# Mutating a minibinder against a RimJ/RimL acetyltransferase

The target is a RimJ/RimL family protein N-acetyltransferase from Gammaproteobacteria.

Target sequence: MTGIYLQPTLTGKMITLRPLLDEDFEALYEAASDPVIWAMHPDSLRYERDIFEQRFFNSAISSGGALAVIDNRTARMIGSSRYYDWNPEQREVAIGFTFIEQAYWGKGVNTEMKALMLNHIFEYVDTVWFHIAEENIRSVKAVEKLGAIYSHKENKAVEDKPFVQLYYRLTLPAYRKACGV

Starting binder sequence: IEALKRIIQKTKIARRRTQDFFRDLKNMVMNSKELSGEQQEEVYKALSEEMSVAMVFFRKLLRKLKAILKRLEQ

Co-folded model of the target and the binder:
Amino acid sequence: MTGIYLQPTLTGKMITLRPLLDEDFEALYEAASDPVIWAMHPDSLRYERDIFEQRFFNSAISSGGALAVIDNRTARMIGSSRYYDWNPEQREVAIGFTFIEQAYWGKGVNTEMKALMLNHIFEYVDTVWFHIAEENIRSVKAVEKLGAIYSHKENKAVEDKPFVQLYYRLTLPAYRKACGV
Amino acid sequence: IEALKRIIQKTKIARRRTQDFFRDLKNMVMNSKELSGEQQEEVYKALSEEMSVAMVFFRKLLRKLKAILKRLEQ
């Protein structure tokens, strides 16, 4: 397949990413239903079924960039991530809307997921953006290790609750230098 | 009961085909050599809006049909 493609199937050692499907709702919600996943997220009530559907899943399906994260060992759906804000003129895209079940934290899954997604999308774009709530120090450190550089911040709100969103920018040369690709 | 199961199955097929249809259209937009970047963004957004409506429609319909089936099987 030639040309840009935002819902690839990407196979790694531990996980496979594939297009998120509408019929995945129950499996994805099961993965999202633990409040601990969302505790540090500005929209922290996403573990509730109706909120997850309305504020996360519907836009995931309609975005054209959402991927299901599948554990290769068990074939279980364990999370999601998404390409979004594709800008053809600037050759940019954002990666985010990422969650993984708590049982898979600290096991290299997030690192492999990012590598799979970045290696794919950098064939088509020059810049990847990460939008991170300022309290999310773990995510900030994670993207900095990929070579991303702080750009700017913006005051935002979710359901009238304010928060500060940081914008980190990752270029292909910086990614290659930081990660040896 | 069996007629309802067939109706549900037909509805699941339509849902999958509808999702595939929107994905194919979005891929055509993203890879068009004839649309400007601004036109690509505009058409992609319109497809996303209508896809959202269509997929929610199918999800609600299937939930209604499955709830009826569950009640009849009690």

All structures and binding changes here are computational predictions, not measurements.

## 1. Arginine 71 to lysine

The binder's Arg71, in helix 2, makes no lasting contact with the target. Compared with the parent, meaning the best design so far, the lysine mutant has equivalent predicted binding. Lys71 also stays clear of the target, which probably explains the result. The parent is unchanged.

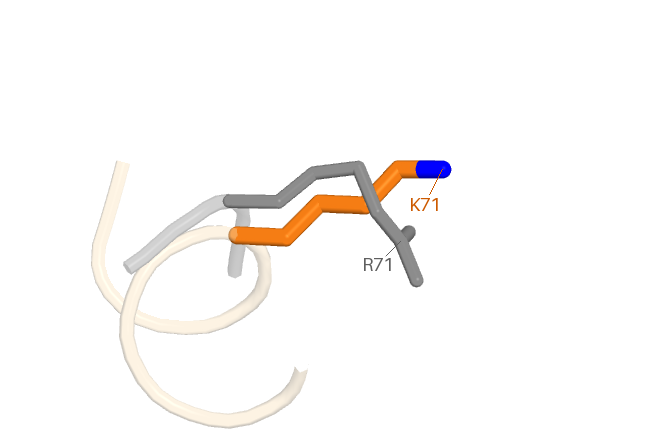
Arginine 71 to lysine, with the old side chain gray and the new one orange; target residues, blue in close-ups, are too distant to appear. Here and below, any dashes link polar atoms that lie close in one sampled model; the discussion ignores those that don't recur across predictions.

## 2. Arginine 59 to histidine

Arg59, in binder helix 2, forms salt bridges with the target's Asp22 and Glu53, lies against Phe57 and hydrogen-bonds to Asn58. Consider histidine here: it badly hurts predicted binding. The mutant cannot be placed reliably on the target. Histidine, shorter and mostly neutral, probably cannot bridge the acidic side chains, so Arg59 stays.

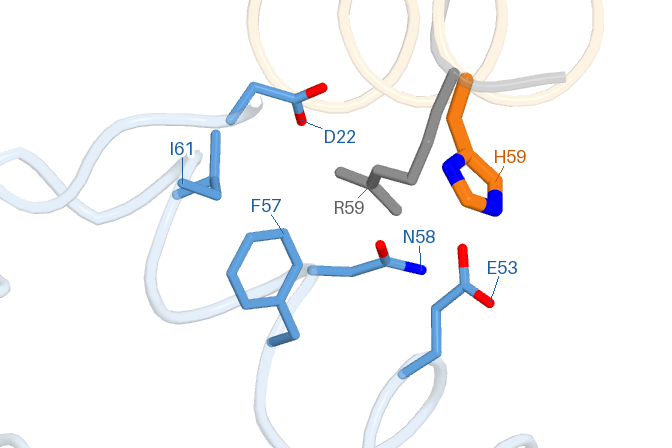
Arginine 59 to histidine, overlaid on the parent's pose, with target Asp22, Glu53, Phe57, Asn58 and Ile61.

## 3. Methionine 51 to phenylalanine

Met51, in binder helix 2, rests against the target's Ile61 and Ser62. Should phenylalanine replace it, the target is expected to be held far more weakly. No convincing bound arrangement emerges. A rigid ring may not fit where flexible methionine does, and the mutation is dropped.

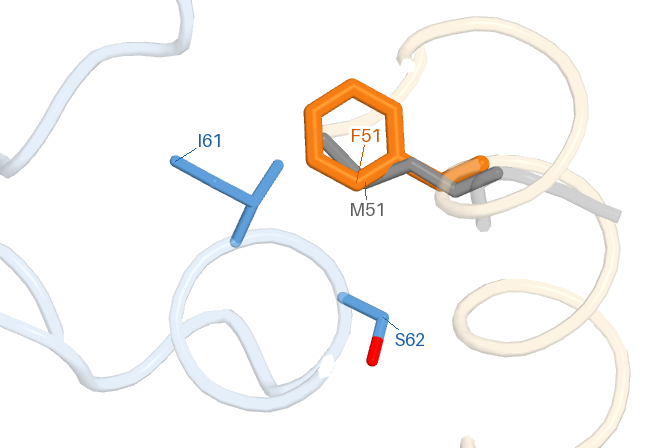
Methionine 51 to phenylalanine, beside target Ile61 and Ser62.

## 4. Arginine 63 to leucine

Arg63, in binder helix 2, forms a salt bridge with the target's Glu53 but also sits near its positively charged Arg49. Leucine marks a large predicted regression from the parent. Its binding geometry is uncertain, but losing the salt bridge plausibly outweighs any relief from repulsion. Arg63 is kept.

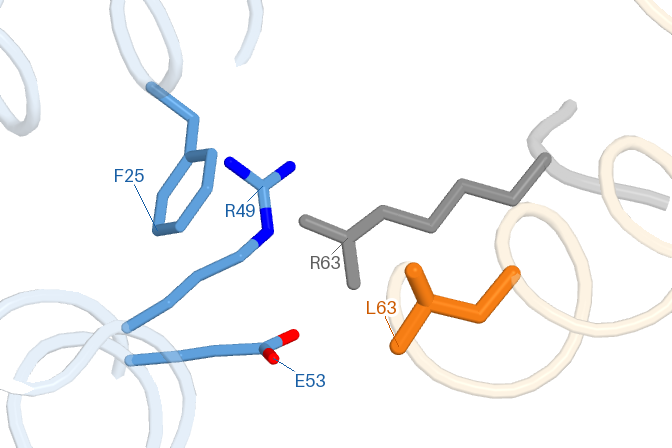
Arginine 63 to leucine, with target Phe25, Arg49 and Glu53.

## 5. Glutamate 38 to asparagine

Glu38, early in binder helix 2, only grazes the target's loop residue Glu89. For the asparagine mutant, computed binding is on par with the parent's. Asn38 makes similarly faint contact, suggesting that the charge here matters little. The parent stands.

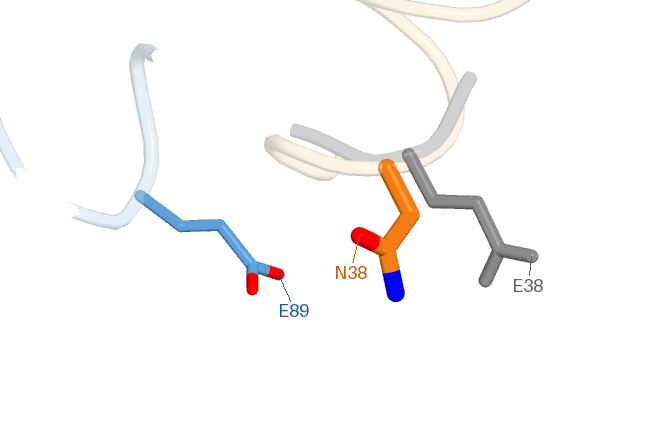
Glutamate 38 to asparagine, near target Glu89.

## 6. Arginine 59 to glycine

The binder's Arg59 engages the target's Asp22, Glu53, Phe57 and Asn58. Against the parent, the glycine mutant is predicted to bind far more weakly. It yields no dependable complex. Glycine may loosen the helix, but the histidine result points to a shared cause, the loss of a long, positive side chain. Arginine remains.

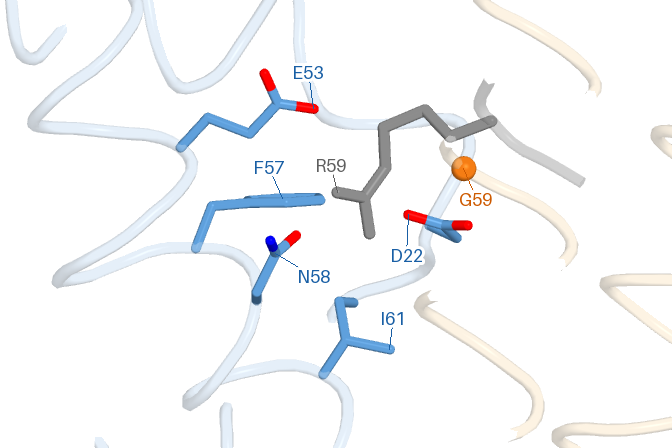
Arginine 59 to glycine, with target Asp22, Glu53, Phe57, Asn58 and Ile61.

## 7. Serine 48 to alanine

Ser48, in binder helix 2, hydrogen-bonds to the backbone of the target's Ser62. What about alanine? It hurts predicted binding. Ala48 merely brushes Ser62, and the binder's Gln19 loses its hydrogen bond to the backbone of target Leu20. The hydroxyl probably helps seat the binder, and serine is retained.

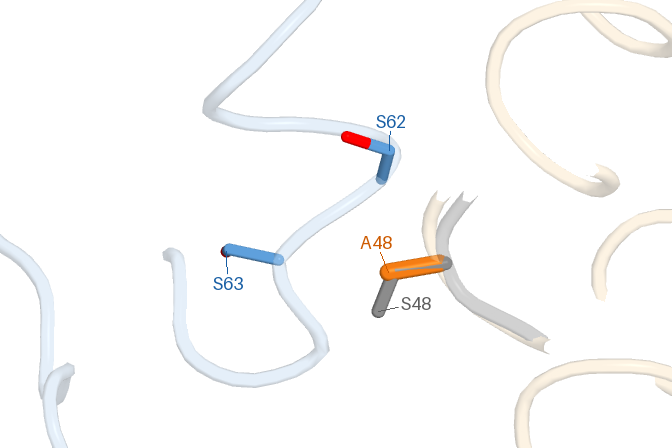
Serine 48 to alanine, beside target Ser62 and Ser63.

## 8. Glutamate 41 to arginine

Glu41, in binder helix 2, skims the target loop at Trp86, Asn87 and Pro88. Should arginine be adopted, the target is predicted to be held more tightly. Arg41 lies against Pro88 and forms a salt bridge with target Glu89, which also gains a hydrogen bond from the backbone of binder Glu38. A long, positive side chain likely suits this acidic loop better than a negative one. This mutant becomes the parent.

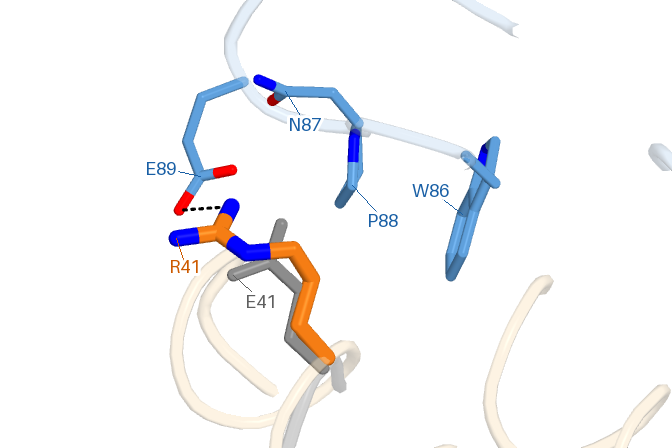
Glutamate 41 to arginine, with target Trp86, Asn87, Pro88 and Glu89.

## 9. Methionine 51 to leucine

The binder's Met51 contacts Ile61 and Ser62 on a target helix. Leucine registers as a step back in modelled binding. Leu51 keeps Ser62 but loses Ile61. Binder Arg59 also comes off target Phe57, while binder Arg63 no longer sits near target Arg49. Together with the phenylalanine result, this suggests that methionine's slender, flexible shape matters beyond hydrophobicity. Met51 stays.

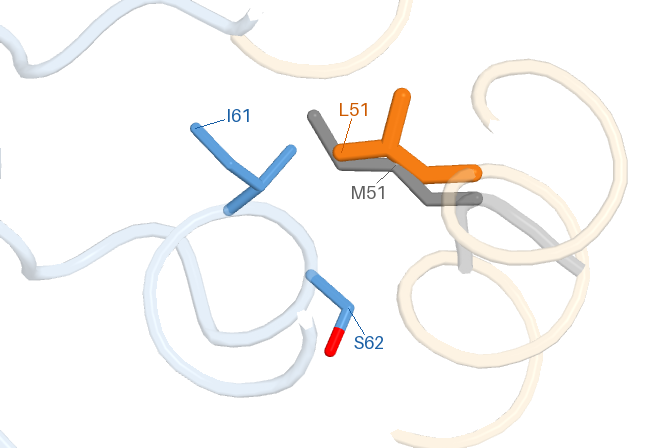
Methionine 51 to leucine, beside target Ile61 and Ser62.

## 10. Methionine 55 to arginine

Met55, in binder helix 2, nestles against the target's Asp22 and Ile61. The arginine mutant's predicted binding is far weaker than the parent's. There is no trustworthy placement from which to read contacts. Although Asp22 is acidic, it already pairs with binder Arg59, and another positive charge may disrupt this snug patch. The mutation is discarded.

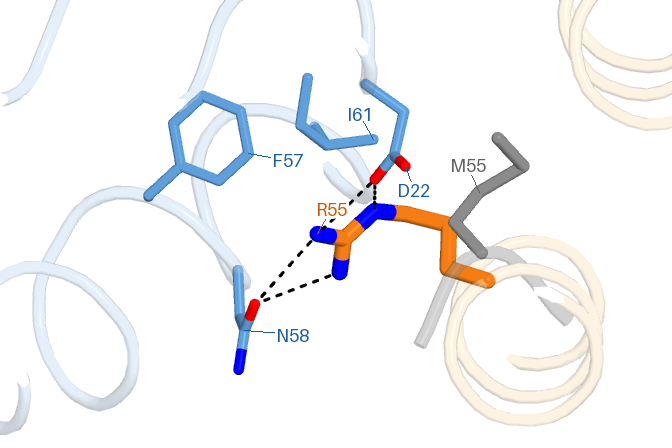
Methionine 55 to arginine, with target Asp22, Phe57, Asn58 and Ile61.

## 11. Glutamine 40 to valine

Gln40, in binder helix 2, leans on the target's Trp86 and Pro88. Relative to the parent, valine gives much weaker computed binding. Val40 touches the same residues, though binder Arg41 loses its packing against Pro88. The contacts do not explain so large a drop; valine's low helix propensity might contribute. Gln40 is kept.

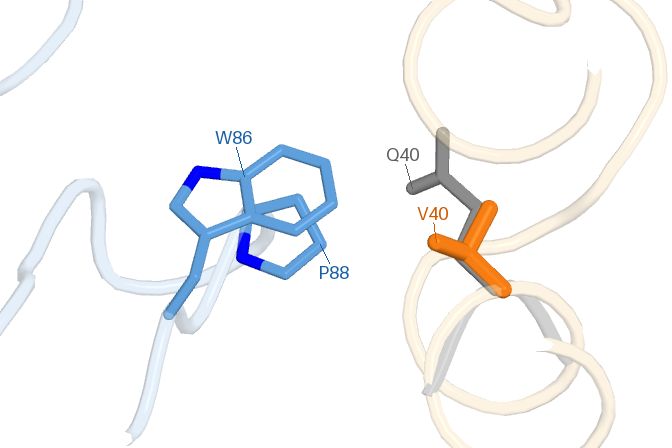
Glutamine 40 to valine, beside target Trp86 and Pro88.

## 12. Glutamate 38 to alanine

In this parent, the backbone of binder Glu38 hydrogen-bonds to the target's Glu89. Take alanine here: it leaves predicted binding about the same. Ala38 has only glancing contact with Glu89, so that bond seems to contribute little. The mutation is not carried forward.

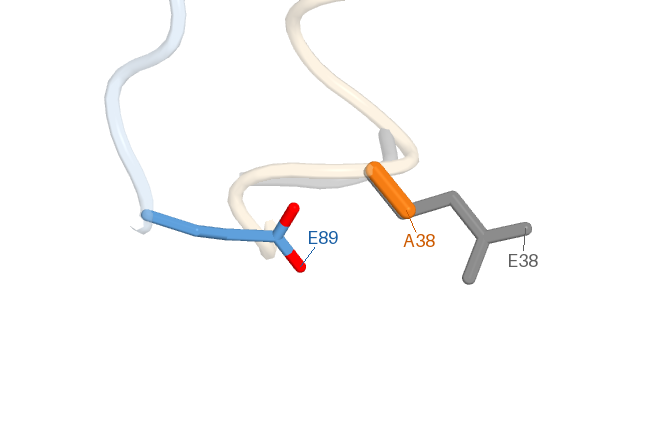
Glutamate 38 to alanine, near target Glu89.

## 13. Serine 52 to asparagine

Ser52, in binder helix 2, scarcely reaches the target's Ser62. Should asparagine take its place, a tighter hold on the target is expected. Asn52 settles against Ser62. Elsewhere, binder Arg23 now meets target Tyr5, and binder Arg41 hydrogen-bonds to target Asn87. The larger side chain probably fills a small gap, though the distant changes may also contribute. This mutant is the new parent.

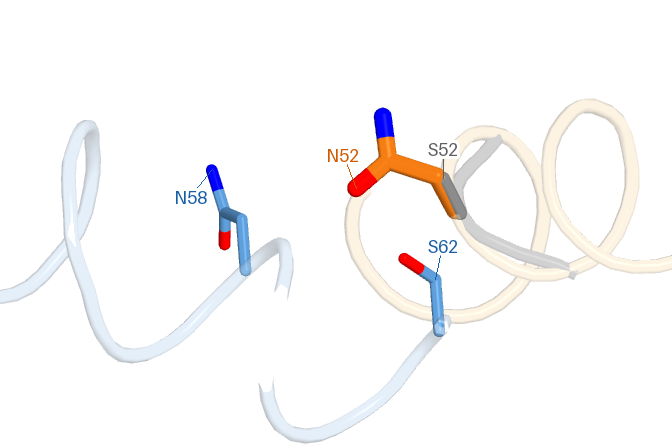
Serine 52 to asparagine, with target Asn58 and Ser62.

## 14. Glutamate 38 to alanine, alongside Asn52

The binder's Glu38 now touches the target's Glu89 only lightly. The verdict on alanine is essentially no change in predicted binding. The Ala38 backbone hydrogen-bonds to Glu89, while binder Arg41 loses its bond to target Asn87. These loop contacts may offset each other, or each may be minor. Glu38 remains.

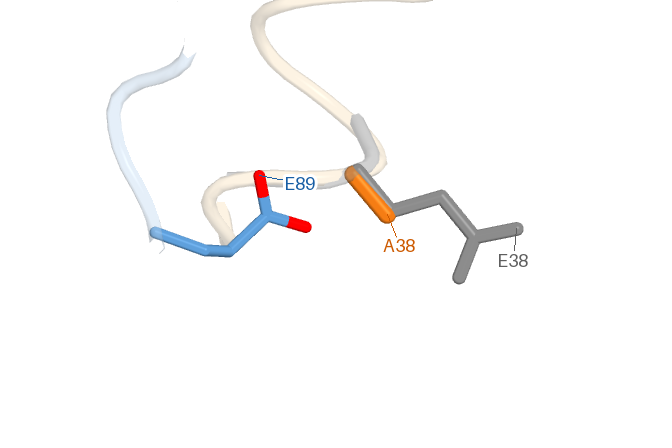
Glutamate 38 to alanine in the Asn52 parent, near target Glu89.

## 15. Glutamine 19 to serine

Gln19, in binder helix 1, hydrogen-bonds to the target backbone at Leu20 and Asp22 and rests on Leu21. The serine mutant's modelled binding is far weaker than the parent's. Ser19 makes no persistent contact, probably because it is too short. The binder's Arg23, Arg41 and Met51 also lose contact with target Tyr5, Asn87 and Ile61, respectively, suggesting that glutamine helps position the whole binder. Gln19 stays.

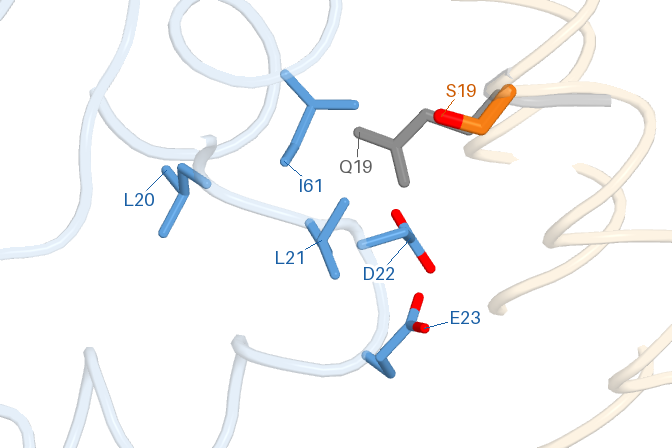
Glutamine 19 to serine, with target Leu20, Leu21, Asp22, Glu23 and Ile61.

## The resulting design

The best design carries glutamate 41 to arginine and serine 52 to asparagine. It is predicted to bind better than the starting binder, and its interface is modelled with confidence.

Final binder sequence: IEALKRIIQKTKIARRRTQDFFRDLKNMVMNSKELSGEQQREVYKALSEEMNVAMVFFRKLLRKLKAILKRLEQ

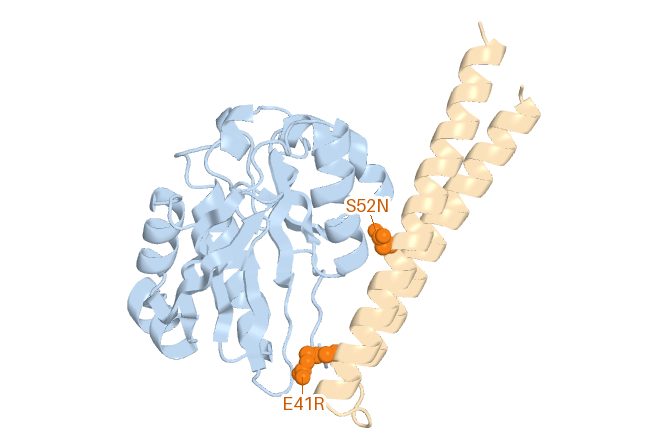
The final complex, with the target pale blue, the binder pale orange, and the mutated Arg41 and Asn52 side chains as orange spheres.

## What this target wants from a binder

The predictions favor arginine at binder positions 59 and 63, facing the acidic patch of target Asp22 and Glu53. Next to these, flexible methionines at 51 and 55 suit the surface around target Ile61. Binder Gln19 and Ser48 supply polar groups that reach the target backbone, while Asn52 adds packing against target Ser62.

Along the target loop from Trp86 to Glu89, the predictions favor glutamine at binder position 40 and arginine at 41. That arginine's partners vary: in the final complex it contacts target Asn87 and Pro88, without the earlier salt bridge. Binder positions 38 and 71 tolerate the mutations tried.

The predictions argue against removing the positive side chain at binder position 59 or 63, adding one at 55, shortening Gln19 or stripping the hydroxyl from Ser48. They also disfavor valine at 40 and a branched or aromatic replacement for Met51.